Client: The target is a bacterial RiboL-PSP-HEPN domain-containing protein.

Target sequence: MFLSYLALYKILEYFYTSASESVLHQKVKAHIINPDFSHTKAKKIRDLIKIIRQFDTRLDELSALKLVLAEHFDKTELRQWIEEHETNNSPHFTEERTILNRSMRIDTSDNTIIPNIATRIYTIRNALVHNKEGEVARFVPYSGQEEVLQKEVQILLFLAEQLIIKTGKDITH

Starting minibinder: MVSYFEELLRGVKNGEDLVELYREFRSEVERRGGDLEAFAELMELFAIAVIRRSKDPEARREAREIKEEVRREYR

Here is the predicted structure of the unmutated complex.
């Protein structure tokens, strides 16, 4: 069964967009509770306005994805997922593969596995978006790529499920 | 590590009761206080994919039931 990579990516995007907003809230809060802050001083209000105006498009999407994954996952659980997945299936993430004209491989012994997974996911998302923008002729779009992308979908599903479970509004339940 | 979504995917392949598996997943998300809006989006995505791509009429029927249940509960 084939699931849409871009549709699943939107679920991750929901989480990292929320995380970026939380970062802004924390920066604003830290500025306001600073003992030097005064709402009656124009300079302090201007500094606050600068924080707000610089928000958002300065935290690029890849950085936000890295942050939300680092917040909710540790390296051991991601390594274990890949190892168990490849034990139960064929090797995929740990082998060098060309996906949408991009060579990719995850080294499970790498201490930067979390940002490496985020980079892989974002790279594939961007390649798919660029292909859609150039899809004037879709006679054989993604020929042979749909099955490879289905394997990439599986790590998205794992991340999305865990984020759903881990980031809910606990105090309302 | 147990993944409820992997059980759903396996259930499609193996002809298991998808509605029951969906309800088990829903119960766990609710018990954990998980993000129900994102859960509904994931389940609707799953259900639509089964309806469009599965050759098993029973799986398609169960996916339609999941889709309707998600809409009643979260829409």
């Amino acid at each position: 069964m084939f699931l849409s990579y871009l549709a699943l990516y939107k679920i991750l995007e929901y989480f990292y967009t929320s995380a970026s907003e939380s970062v802004l809230h924390q920066k604003v809060k830290a500025h306001i509770i600073n003992p030097d802050f005064s709402h009656t001083k124009a300079k302090k209000i201007r500094d606050l306005i600068k924080i707000i105006r610089q928000f958002d498009t300065r935290l690029d999407e890849l950085s936000a994805l890295k942050l939300v994954l680092a917040e909710h996952f540790d390296k051991t659980e991601l390594r274990q997922w890949i190892e168990e997945h490849e034990t139960n299936n064929s090797p995929h993430f740990t082998e060098e593969r060309t996906i949408l004209n991009r060579s990719m491989r995850i080294d499970t012994s790498d201490n930067t596995i979390i940002p490496n997974i985020a980079t892989r996911i974002y790279t594939i998302r961007n390649a798919l978006v660029h292909n859609k923008e150039g899809e004037v002729a879709r006679f054989v779009p993604y020929s042979g790529q749909e099955e490879v992308l289905q394997k990439e979908v599986q790590i998205l599903l794992f991340l999305a499920e865990q984020l759903i479970i881990k980031t809910g509004k606990d105090i309302t339940h | 590590m147990v993944s409820y979504f992997e059980e759903l995917l396996r259930g499609v392949k193996n002809g298991e009761d998808l509605v029951e598996l969906y309800r088990e997943f829903r119960s766990e998300v609710e018990r954990r206080g998980g993000d129900l809006e994102a859960f509904a989006e994931l389940m609707e995505l799953f259900a639509i994919a089964v309806i469009r791509r599965s050759k098993d009429p029973e799986a398609r029927r169960e996916a339609r039931e999941i889709k309707e249940e998600v809409r009643r509960e979260y829409r």

Consultant: Every structure and outcome here comes from computational prediction rather than measurement.

Client: Do p.Phe39Leu and p.Phe46Leu make this binder stickier to the target?

Consultant: No, far less sticky, the prediction says, with no reliable docking. Both third-helix rings only graze the target, Phe39 at Ile164 and Phe46 at Met1 and Leu3. Such light contacts hardly explain the loss; perhaps the rings support the binder's fold.

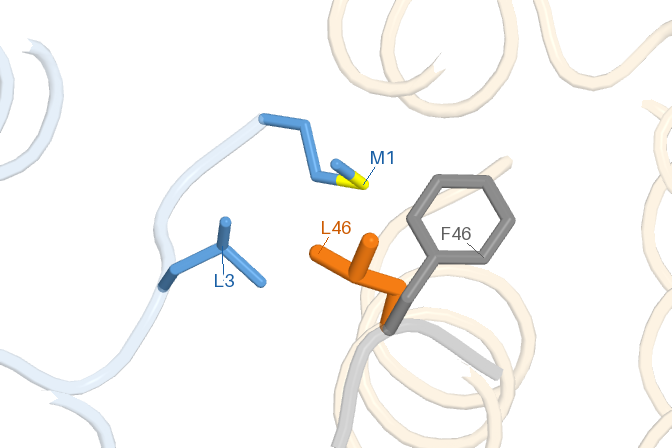
Edit p.Phe46Leu overlaid on the earlier pose near target Met1 and Leu3, with old side chain gray, new orange and target residues blue. The close-ups each come from a single predicted structure, whose polar contacts are dashed; only those that persist from model to model count as bonds in the text.

Client: How does the variant with p.Tyr4Gln and p.Leu9Met compare in affinity?

Consultant: Its predicted affinity falls far short, and its placement is uncertain. In the first helix, Tyr4 makes a backbone hydrogen bond to target Glu161, and Leu9 rests against target Met1. Glutamine has the same backbone, so lost bulk may matter, but neither edit is isolated.

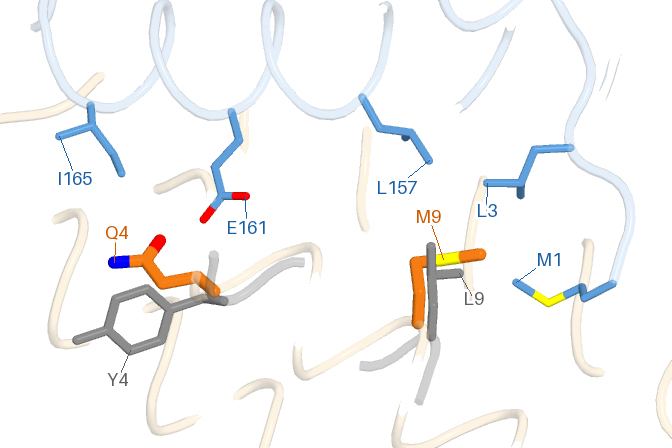
Edits p.Tyr4Gln and p.Leu9Met overlaid on the earlier pose near target Met1 and Glu161.

Client: Suppose someone swaps in p.Phe5Lys and p.Ala38Asn. Is that an upgrade?

Consultant: No, a large predicted downgrade, without a dependable pose. Phe5 ordinarily lies against target Leu3 and Leu157, and Ala38 against target Tyr14, Phe15 and Ile164. Charged or polar groups probably suit these greasy surfaces poorly.

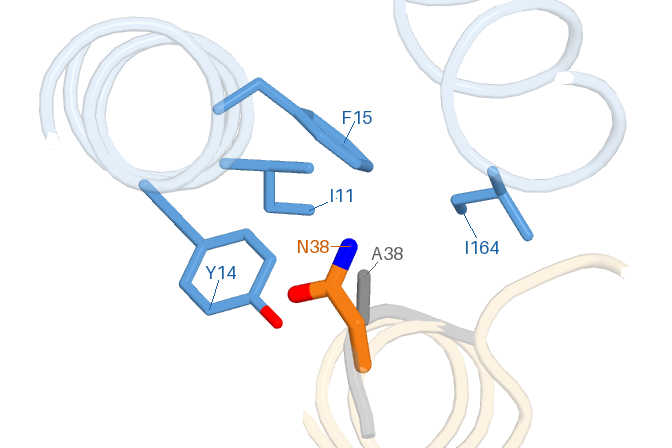
Edit p.Ala38Asn overlaid on the earlier pose near target Tyr14, Phe15 and Ile164.

Client: Do p.Met1Asn and p.Phe5Tyr bring about stronger binding?

Consultant: No, modelled binding weakens sharply, and no clear pose emerges. The binder's Met1 originally touches target Phe158, while tyrosine adds a hydroxyl to the ring beside target Leu3 and Leu157. Both edits add polarity at hydrophobic contacts, so either could be responsible.

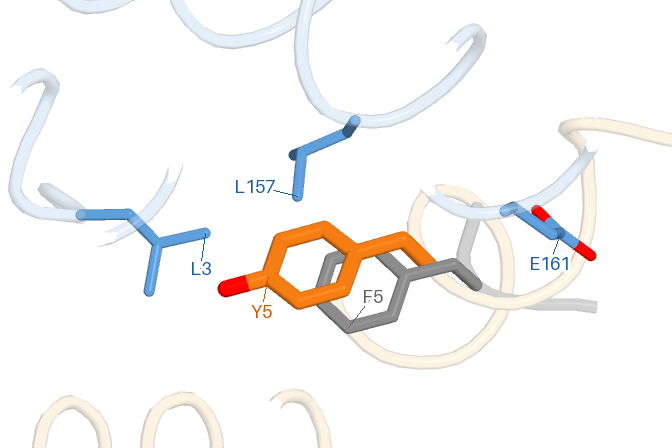
Edit p.Phe5Tyr overlaid on the earlier pose near target Leu3, Leu157 and Glu161.

Client: Would p.Asp35Asn and p.Glu41Phe leave it binding any differently?

Consultant: Yes, more strongly in the prediction, so this becomes the working design. Loop residue Asn35 keeps aspartate's contacts, including hydrogen bonds to target Tyr14 and the Ile164 backbone. Where Glu41 only brushes target Ile11, Phe41 packs against Ile11 and Lys10, plausibly burying more nonpolar surface. Binder Glu37 gains a hydrogen bond to target Tyr14, while Gly33 loses its backbone bond to target Lys169.

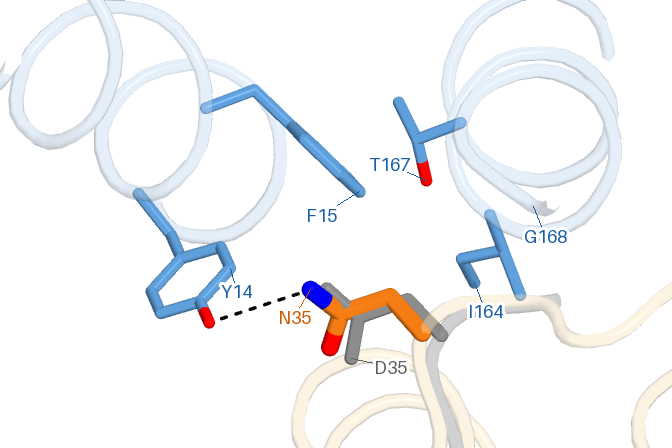
Edit p.Asp35Asn near target Tyr14, Phe15 and Ile164.

Client: Do p.Tyr4Trp and p.Ala49Leu make it stickier?

Consultant: Yes, it is predicted to be stickier, and both edits carry forward. Trp4 keeps the backbone bond to target Glu161 and adds packing against Glu161, Ile164 and Ile165. Leu49, like alanine, meets target Met1. The broader ring is the likelier contributor, though the edits come together.

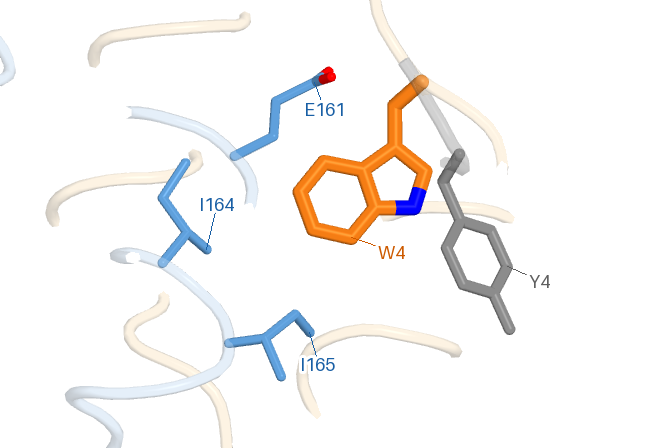
Edit p.Tyr4Trp near target Glu161, Ile164 and Ile165.

Client: How does affinity compare with p.Gly33Leu and p.Phe39Arg?

Consultant: It falls far short of the working design, by prediction, with no trustworthy pose. Gly33 skirts target Gly168 and Lys169, and Phe39 now packs against target Ile164. Leucine may strain the loop, or arginine may put charge into a hydrophobic contact.

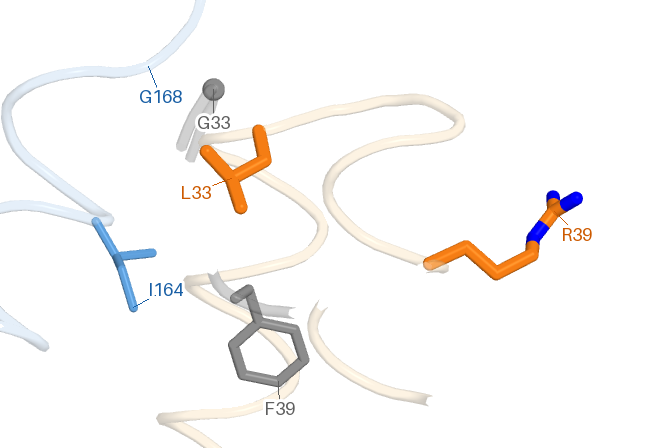
Edits p.Gly33Leu and p.Phe39Arg overlaid on the earlier pose near target Ile164 and Gly168.

Client: Would swapping in p.Leu9Arg and p.Ala38Phe be an upgrade?

Consultant: No, a steep computed downgrade. Arg9 grazes target Met1 as leucine does, and Phe38 keeps alanine's partners, target Tyr14, Phe15 and Ile164. Binder Glu37 loses its hydrogen bond to Tyr14. These small changes explain little, though the ring may crowd the site.

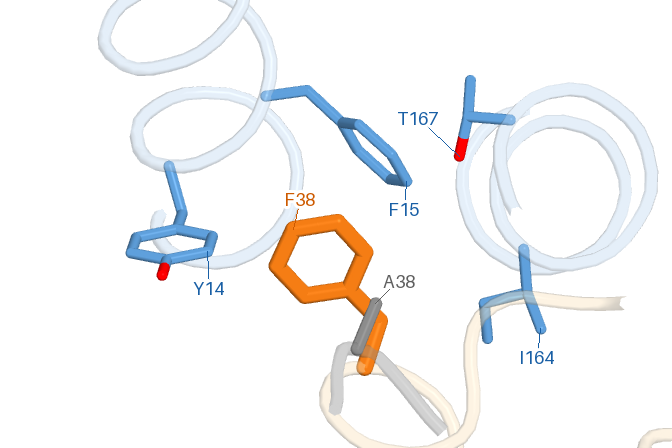
Edit p.Ala38Phe near target Tyr14, Phe15 and Ile164.

Client: Do p.Gly34Ala and p.Leu49Gln strengthen binding?

Consultant: No, predicted binding roughly matches the working design, which stays. Ala34 settles against target Ile164, which glycine only skims, while Gln49 loosens leucine's contact with target Met1. Binder Ala38 and Leu45 also lose some packing, so gains and losses may cancel.

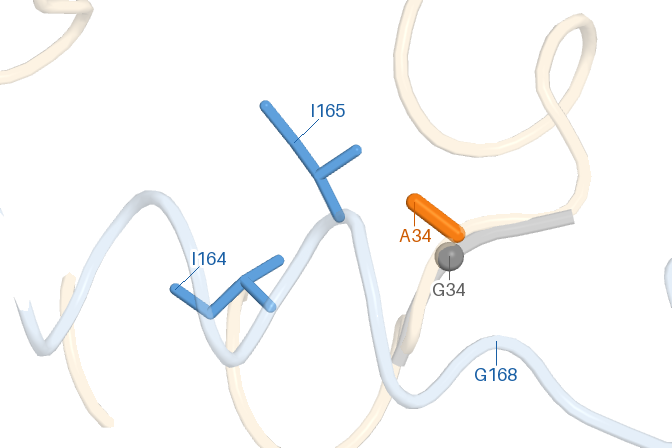
Edit p.Gly34Ala near target Ile164, Ile165 and Gly168.

Client: Would p.Glu37Gln and p.Ser54Asn change how it binds?

Consultant: No, essentially no change is expected. Gln37 gives up the hydrogen bond and most contact with target Tyr14, and Asn54 loses serine's faint touch on target Met1. Neither interaction appears essential.

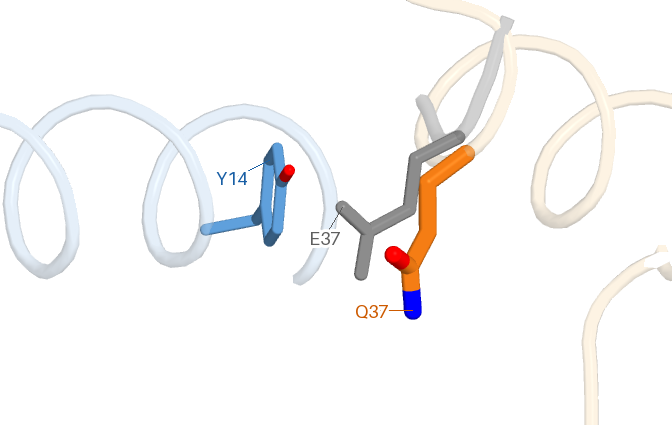
Edit p.Glu37Gln beside target Tyr14.

Client: Is it stickier with p.Ser27Glu and p.Glu37Arg?

Consultant: No, about equally sticky as modelled. Position 27, in the second helix, has no lasting target contact either way. Arg37 still leans on target Tyr14, without the hydrogen bond, so a negative charge seems unnecessary there.

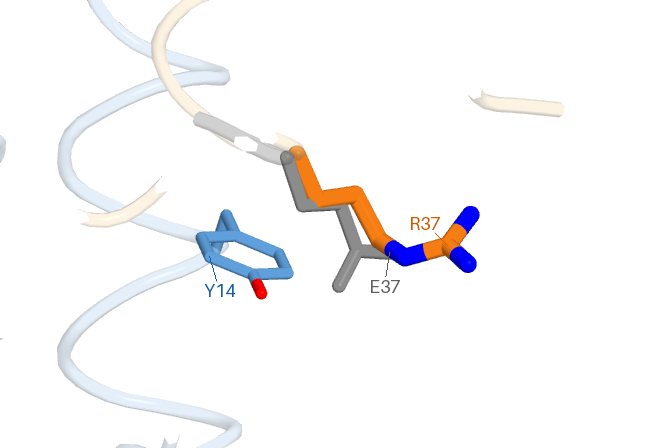
Edit p.Glu37Arg beside target Tyr14.

Client: How does the variant with p.Gly34Ile and p.Asn35Trp compare?

Consultant: Its predicted affinity falls far short, with no convincing placement. This loop normally runs close to the target, with Asn35 packing against target Ile164 and bonding to it backbone to backbone. Alanine appears to fit at 34, but two bulky residues may overfill the space.

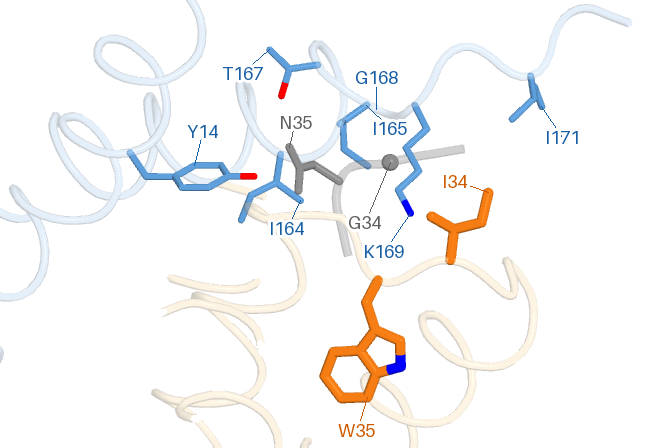
Edits p.Gly34Ile and p.Asn35Trp overlaid on the earlier pose near target Tyr14, Ile164 and Gly168.

Client: Suppose p.Met1Arg and p.Trp4Ile go in. Is that an upgrade?

Consultant: No, a large downgrade in predicted binding. Binder residue 1 shifts from target Glu161 to Gln162. Ile4 keeps the backbone bond but loses tryptophan's packing on target Glu161, Ile164 and Ile165. That again suggests a large ring matters here, although arginine may share the blame.

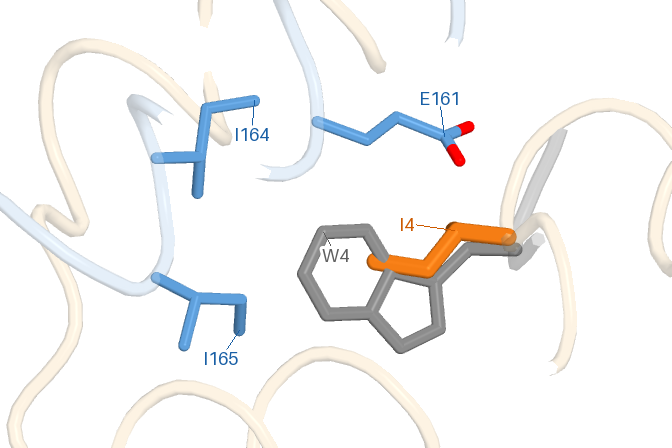
Edit p.Trp4Ile near target Glu161, Ile164 and Ile165.

Client: Do p.Phe41Ile and p.Leu49Tyr produce stronger binding?

Consultant: No, computed binding is about level, so neither is kept. Ile41 retains target Tyr14 but loses Ile11. Tyr49 keeps target Met1, adds packing on Phe2 and hydrogen-bonds to its backbone, perhaps offsetting that loss.

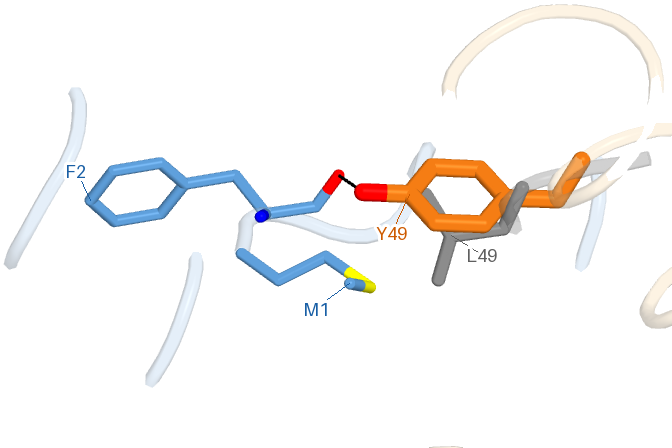
Edit p.Leu49Tyr near target Met1 and Phe2.

Client: Would it bind differently with p.Arg32Asp and p.Leu49Ile?

Consultant: Yes, far more weakly by prediction, and without a reliable pose. Arg32's long chain ordinarily rests on target Ile165, which aspartate may be too short to reach. Leu49 meets target Met1, and isoleucine suits helices less well. Since position 49 accepts varied residues, aspartate is the likelier, but unproven, cause.

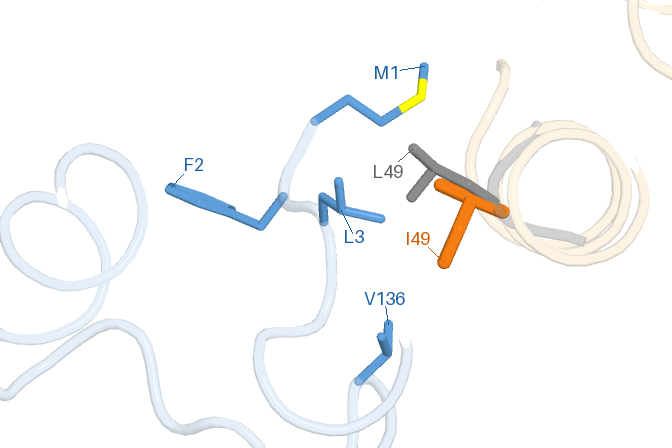
Edit p.Leu49Ile overlaid on the earlier pose near target Met1, Phe2 and Leu3.

Client: Do p.Leu9Asp and p.Leu42Met make it stickier?

Consultant: Yes, stickier in the prediction, and both are kept. Where Leu9 only grazes target Met1, Asp9 packs against it and hydrogen-bonds to the backbone of target Phe2. Flexible Met42 keeps target Ile11 and Ile164 and trades Glu161 for the nonpolar Leu3 and Ala160. Either edit could drive the gain, which comes despite binder Glu37 leaving target Tyr14.

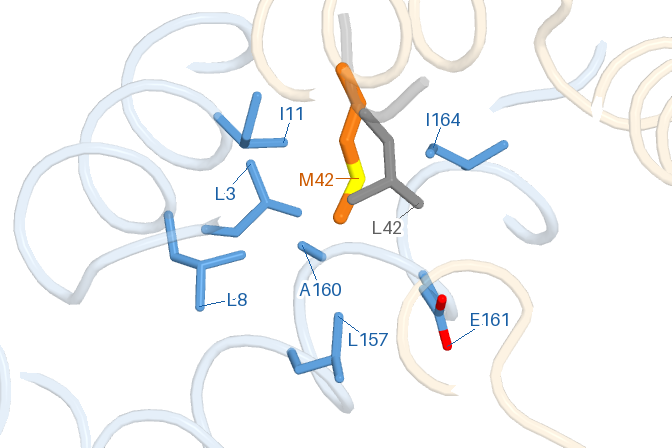
Edit p.Leu42Met near target Leu3, Ile11, Ala160 and Ile164.

Client: Which design is best overall?

Consultant: This latest one, with a confidently modelled interface and far better predicted binding than the start. It carries p.Tyr4Trp, p.Leu9Asp, p.Asp35Asn, p.Glu41Phe, p.Leu42Met and p.Ala49Leu.

Final sequence: MVSWFEELDRGVKNGEDLVELYREFRSEVERRGGNLEAFAFMMELFAILVIRRSKDPEARREAREIKEEVRREYR

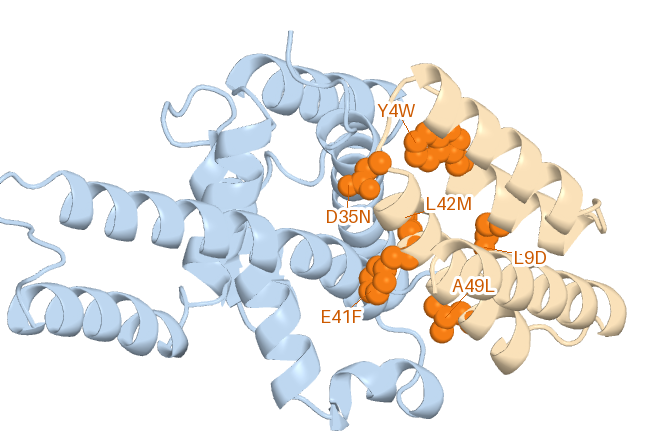
The whole final complex, target pale blue and binder pale orange, with side chains that differ from the start as orange spheres.

Client: What does this target want from a binder?

Consultant: The predictions favor hydrophobic cover over two target helices, around Ile11 and Tyr14 and around Ile164 and Ile165, and over its first three residues. On the binder, that means tryptophan at 4, phenylalanine at 5, 39, 41 and 46, methionine at 42, a small alanine at 38 and the long Arg32. Hydrogen bonds tie the binder's Ser3 and nearby backbone to target Glu161, Asp9 to target Phe2, and Asn35 to target Ile164 and Thr167. Binder positions 27, 37 and 54 look tolerant, and 49 fairly so.

Because the edits come in pairs, individual preferences remain inferences. The predictions argue against bulk in the binder's loop at 33 to 35 or at 38, shrinking the rings at 4, 39 and 46, and adding polarity at 1, 5, 38 or 39.